User: The target is a Roseobacteraceae protein annotated as "membrane fusogenic activity", possibly one domain of it, and the binder is a nanobody.

Target sequence: MSLADDLANKLAARVIAHVEKTGDDDMIAVMARALGDSSQTLQEAFVTSVRVQRAAIRAERLLRDRIAEFEAKKRTVKSDD

Starting nanobody: EVQLVESGGGLVQPGRSLTLSCAASGFTASTALSGWYRQAPGKQRELVAAIFGTLLWYADSVKGRFTISRDNAKNSIYLQMNSLRPEDTALYYCAAIPGKYSGTQYWGQGTQVTVSS

The two are predicted to dock like this:
């Protein structure tokens, strides 16, 4: 894992936490531009890391909701009995 | 052409301090993404601190004790290590990605830090 990848993952986690808390979605683009002014390698790693981490969050929510759906279905069947 | 040369490692007692130096040649340190890694025996290499322009980053395990800095006149990057603990014992590496457009990462040879009673 490169220095750019390691640092990008940590910065992305911080920015995603901020966006999730505040709704400041523009921060992703602001950070990417600031990084790109000095390091294209770090910018690319950051953008990739944000995309991957947000996708993982959405996938986990989908799984959680599906599990809850099956638990509710089990309760509905049990109630009809 | 591009070289990173670490120095400043050694054997010290717990609670003491060391300063690691990384002399850069073949690129300008002020425009690079630079950092210090460490690898203890049997463990994976981990990023300890990084510097990029005015951006500073530290691993939680060293925050408040270690300080990364850059001296542009000497084209060098430093790691000031205070309040050293036995768990800081590791081989310390300087790493850098020079310039705005470079994707190539360079490593120093490493300098040993041993913290022991």
């Amino acid at each position: 894992m490169s220095l750019a990848d390691d640092l990008a993952n940590k910065l992305a986690a911080r920015v995603i936490a901020h966006v999730e808390k505040t709704g400041d979605d523009d921060m992703i683009a602001v950070m990417a531009r600031a990084l790109g002014d000095s390091s294209q390698t770090l910018q690319e790693a950051f953008v990739t890391s944000v995309r991957v981490q947000r996708a993982a969050i959405r996938a986990e929510r989908l799984l959680r909701d599906r599990i809850a759906e099956f638990e509710a279905k089990k309760r509905t069947v049990k109630s009809d009995d | 052409e591009v070289q990173l040369v670490e120095s400043g490692g050694g054997l010290v007692q717990p609670g003491r301090s060391l300063t690691l130096s990384c002399a850069a040649s073949g690129f300008t340190a002020s425009t690079a993404l630079s950092g210090w890694y460490r690898q203890a025996p049997g463990k994976q290499r981990e990023l300890v601190a990084a510097i990029f322009g005015t951006l500073l980053w530290y691993a939680d395990s060293v925050k408040g004790r270690f300080t990364i800095s850059r001296d542009n006149a000497k084209n060098s990057i430093y790691l000031q290590m205070n309040s050293l603990r036995p768990e800081d014992t590791a081989l310390y590496y300087c790493a850098a990605i020079p310039g705005k457009y470079s994707g190539t990462q360079y490593w120093g040879q490493g300098t040993q830090v041993t913290v022991s009673s």

Where do they meet?

Advisor: The site is mostly helical, spanning target residues S2 to R14 and L35 to E44. The nanobody's framework and CDR loops cover target L3, A4 and L7, while CDR3 also runs along target S38 to T41. Numbering is sequential along each chain and follows no antibody scheme. All structures and effects here are computed predictions, with no binding measured.

User: What does the binder substitution T31→R do in the first round?

Advisor: Computed binding stays about the same. Neither threonine nor arginine makes lasting contact with the target from this CDR1 position. The starting design remains the parent sequence, the best so far, on which each substitution is made.

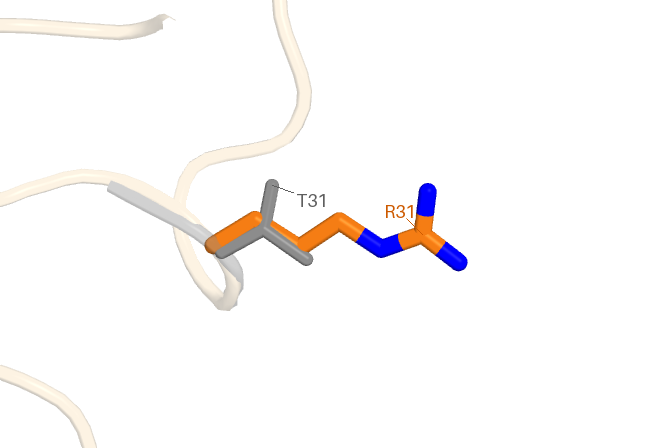
Binder T31→R, with the old side chain gray and the new one orange; target residues, blue in close-ups, are too distant to appear here. Only one of the repeated predictions is pictured each time, with dashes for its possible hydrogen bonds; the description keeps to bonds found in a majority of the models.

User: And K100→S, in CDR3?

Advisor: Predicted binding hardly changes. Lysine touches target S38 and makes a backbone-to-backbone hydrogen bond with target Q40. Serine holds neither, so they seem dispensable here. The parent sequence keeps lysine.

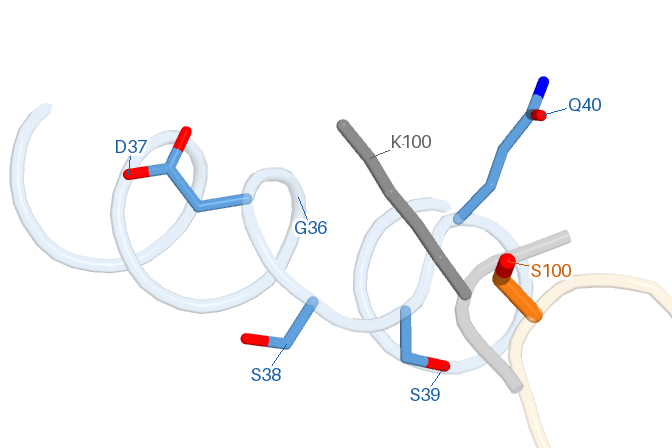
Binder K100→S beside target G36 to Q40.

User: What about G35→K, in CDR1?

Advisor: Computed binding goes down sharply, so glycine stays. Glycine just grazes target L3, and with lysine the nanobody cannot be placed reliably. There may be no room for a long side chain.

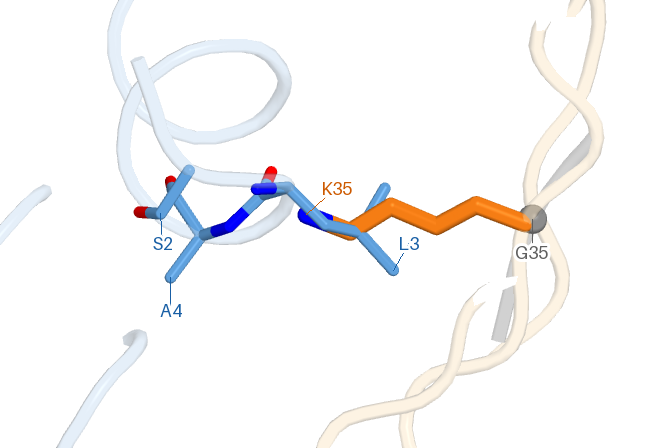
Binder G35→K, overlaid on the parent's pose, with target S2, L3 and A4.

User: How does S102→P fare?

Advisor: It leaves computed binding level and is not kept. This CDR3 serine has a backbone hydrogen bond to target T41, whereas proline only brushes that residue, and binder F52 loses target L42. Neither loss appears costly.

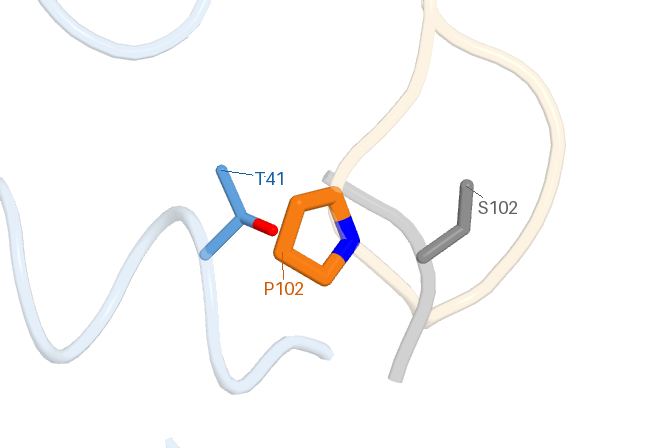
Binder S102→P next to target T41.

User: What happens with G35→M?

Advisor: The variant is predicted to bind far more weakly and is dropped. Glycine's glancing contact with target L3 gives way to an uncertain binding arrangement. Methionine is uncharged, which suggests that bulk is the problem it shares with lysine.

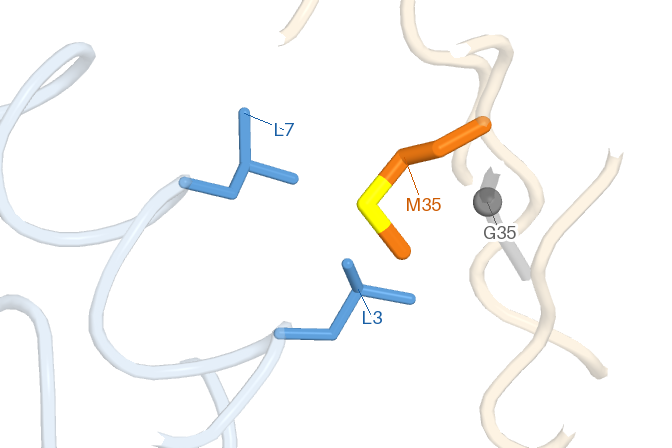
Binder G35→M with target L3 and L7.

User: And G103→K, in CDR3?

Advisor: Computed binding goes up, and this becomes the parent sequence. Glycine scarcely reaches target T41, but the long, positive lysine forms a salt bridge with target E44. That pairing plausibly explains the gain, even as binder F52 loses target S38 and S39.

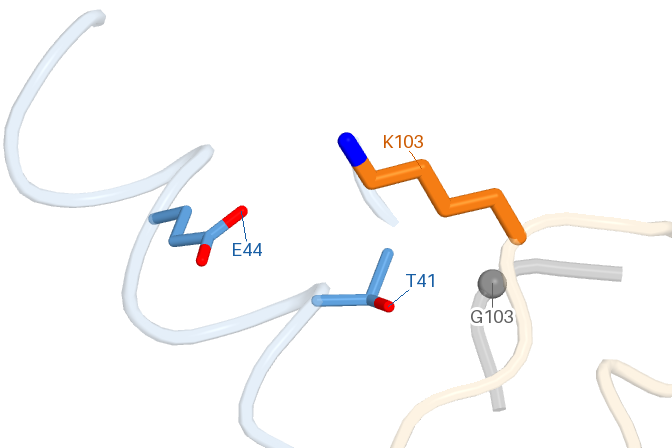
Binder G103→K with target T41 and E44.

User: What does W57→V do in CDR2?

Advisor: Predicted binding holds steady, and tryptophan stays. The much smaller valine still rests against target L7 and K10. Nearby contacts shuffle: target L7, for example, gains binder L33 but loses binder L47 and F52.

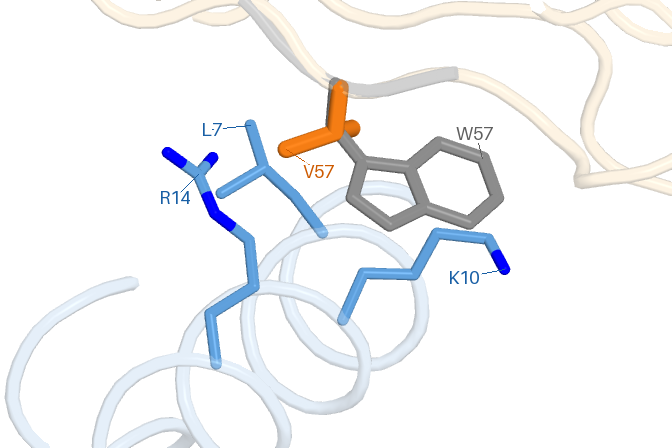
Binder W57→V, with the old binder overlaid on the new pose, near target L7, K10 and R14.

User: How about T54→A, in the same loop?

Advisor: There is no real change in computed binding, or any change of parent sequence. Both residues only skim target S38, so threonine's hydroxyl probably contributes little.

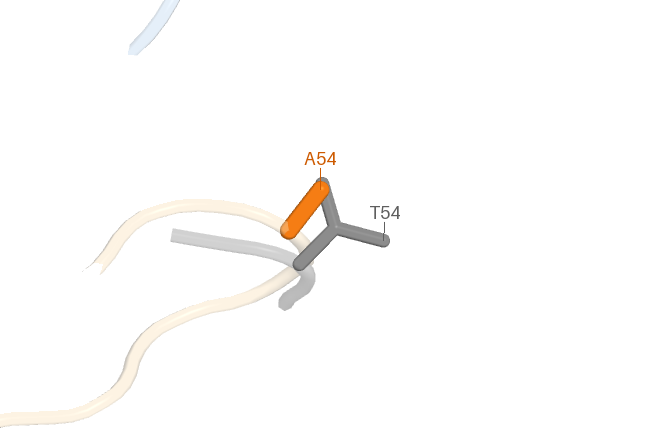
Binder T54→A, with no target residue near enough to draw.

User: What comes of G35→D?

Advisor: Computed binding goes down steeply, and glycine is retained. Where glycine lightly touches target L3, aspartate leaves no dependable pose. Positive, neutral and negative replacements all behave alike, pointing to a lack of space.

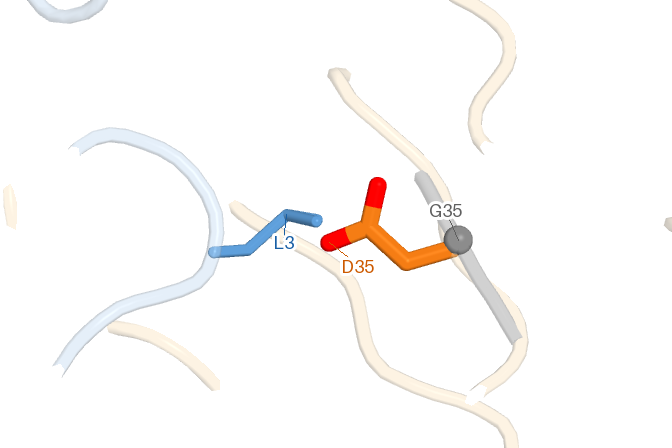
Binder G35→D, overlaid on the parent's pose, beside target L3.

User: And Q105→H, in CDR3?

Advisor: It is predicted to bind about as tightly and is not adopted. Like glutamine, histidine lies against target S2 and L3 and hydrogen-bonds to the L3 backbone. Binder Y37 loses its own bond to that backbone without evident cost.

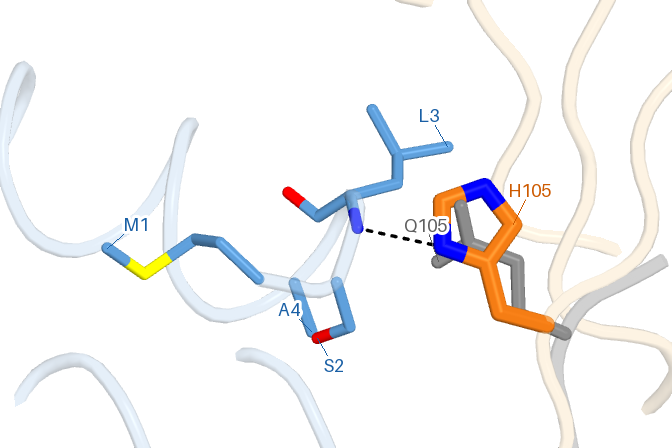
Binder Q105→H with target M1 to A4.

User: What does the round with W57→F show?

Advisor: This variant is predicted to bind more weakly, so tryptophan remains. Phenylalanine keeps target L7 but loses K10. Binder L47 and F52 also lose target L7, but that happens with valine too, making the missing K10 contact the likelier cause.

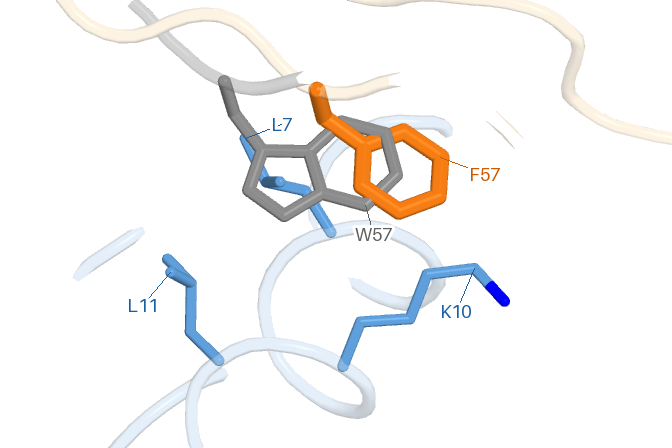
Binder W57→F with target L7, K10 and L11.

User: How does Q105→V compare?

Advisor: Computed binding is essentially unchanged, and the parent sequence stands. Valine keeps contact with target S2 and L3, but its side chain cannot hydrogen-bond to the L3 backbone, and binder Y37 also loses its bond there. New contacts, from binder I97 to target L3 and binder F52 to target L11, may compensate.

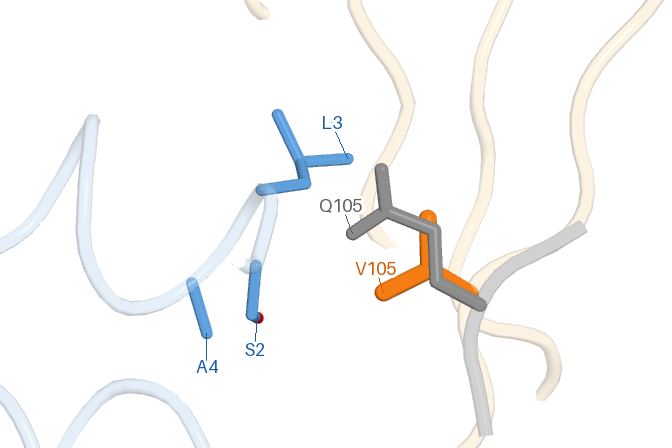
Binder Q105→V with target S2, L3 and A4.

User: What about K100→E?

Advisor: Computed binding goes down, and the substitution is discarded. Glutamate touches target S38 but loses the backbone hydrogen bond with target Q40. Serine loses that bond harmlessly in an earlier round, so the cause may instead be negative charge near target D37, or the accompanying shift of binder F52 away from target L7 and L35.

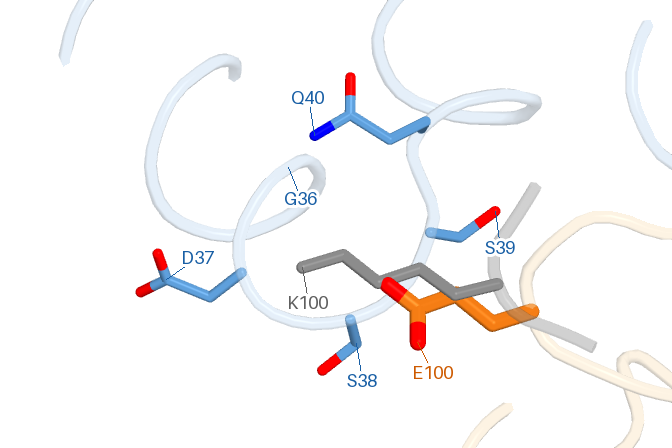
Binder K100→E alongside target G36 to Q40.

User: And K100→Y?

Advisor: The nanobody is predicted to bind more tightly, and tyrosine joins K103 in the parent sequence. It preserves the backbone bond with target Q40, lies along target G36, S38, S39 and Q40, and hydrogen-bonds to the G36 backbone. A broad ring with a polar tip seems to suit this stretch of mostly small residues.

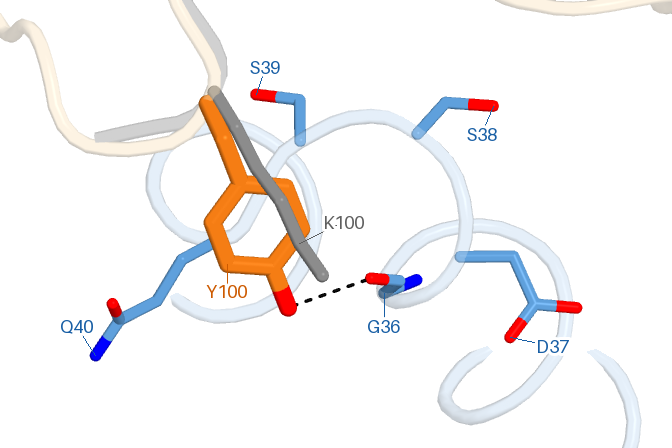
Binder K100→Y alongside target G36 to Q40.

User: What does F52→V do in CDR2?

Advisor: Computed binding goes up, so valine is carried forward. Phenylalanine contacts target L7, L35 and L42, whereas valine meets only S38, and binder L33 also loses target L42. These lost hydrophobic contacts do not explain the gain. An easier fit for the smaller residue is only a guess.

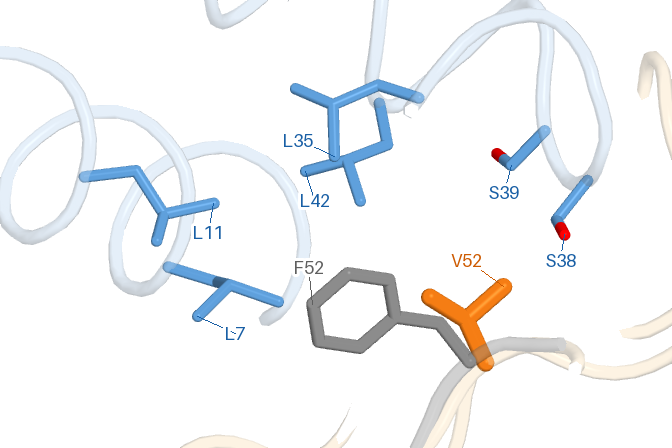
Binder F52→V among target L7, L11, L35, S38, S39 and L42.

User: How does Y101→I fare in CDR3?

Advisor: Predicted binding is much the same, and tyrosine stays. Isoleucine retains the contact with target Q40 and the backbone hydrogen bond to target T41, so the ring seems unnecessary. The salt bridge from binder K103 to target E44 disappears, a caution against giving that bridge too much weight.

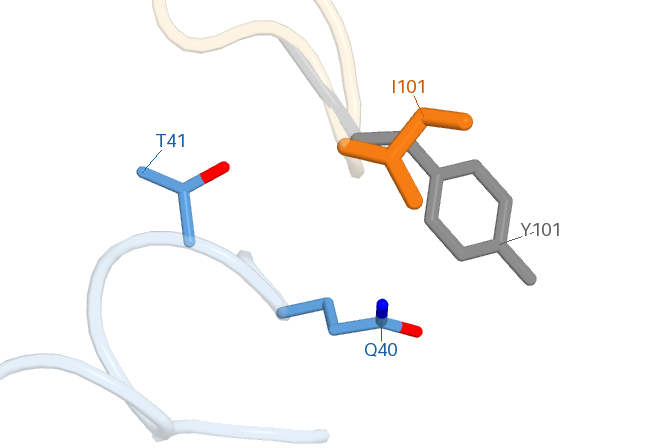
Binder Y101→I with target Q40 and T41.

User: What about Q105→V on the current parent sequence?

Advisor: Again computed binding barely moves, and glutamine is kept. Valine stays against target S2 and L3 without the hydrogen bond. Added hydrophobic contacts, from binder I97 to target L3 and binder L33 to target L42, may offset that loss.

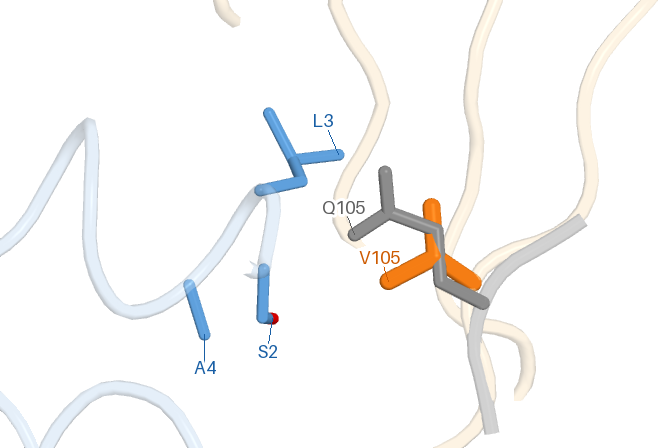
Binder Q105→V near target S2, L3 and A4.

User: And W57→Y?

Advisor: The variant is predicted to bind about equally well and is not taken forward. Tyrosine keeps target L7 and K10 and also reaches R14, which gains a backbone hydrogen bond from binder Y58 and a salt bridge with binder D60. Extra contacts need not raise computed binding, perhaps because exposed polar groups already interact well with water.

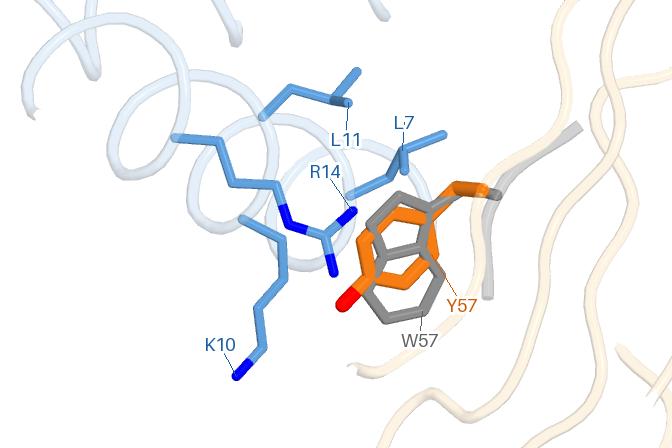
Binder W57→Y with target L7, K10, L11 and R14.

User: Which design is best overall?

Advisor: The one combining G103→K, K100→Y and F52→V. It is predicted to bind far more tightly than the start, with a confidently modelled interface.

Final sequence: EVQLVESGGGLVQPGRSLTLSCAASGFTASTALSGWYRQAPGKQRELVAAIVGTLLWYADSVKGRFTISRDNAKNSIYLQMNSLRPEDTALYYCAAIPGYYSKTQYWGQGTQVTVSS

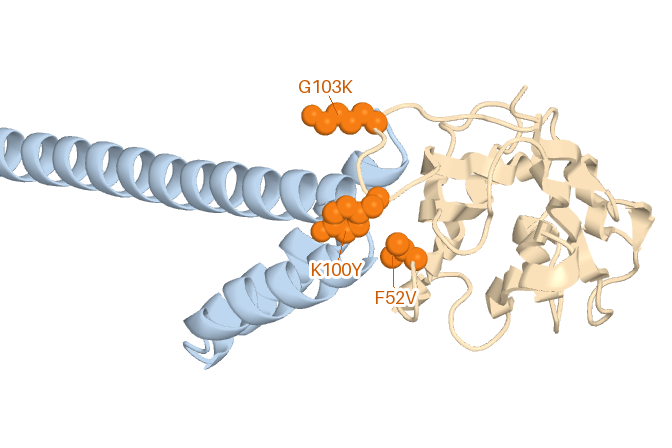
The whole final complex, with the target pale blue, the binder pale orange and the side chains that differ from the start as orange spheres.

User: What does this target want from a binder?

Advisor: The predictions favor hydrophobic cover over target L3, A4 and L7. Binder L33, Y37, L47, A50 and I97 supply it, with Y37 also hydrogen-bonding to target D6, though none of these positions is varied here. Binder position 57 appears to need a side chain that reaches both target L7 and K10, as tryptophan, tyrosine and valine do.

In CDR3, the predictions favor tyrosine at 100, along target G36 to Q40, and lysine at 103, near target E44. In CDR2, they prefer valine to phenylalanine at 52. Binder positions 31, 54, 101, 102 and 105 tolerate the substitutions tried without benefiting.

They argue against glutamate at binder position 100, phenylalanine at 57 and, most strongly, replacing glycine at 35, where every side chain tried sharply lowers computed binding.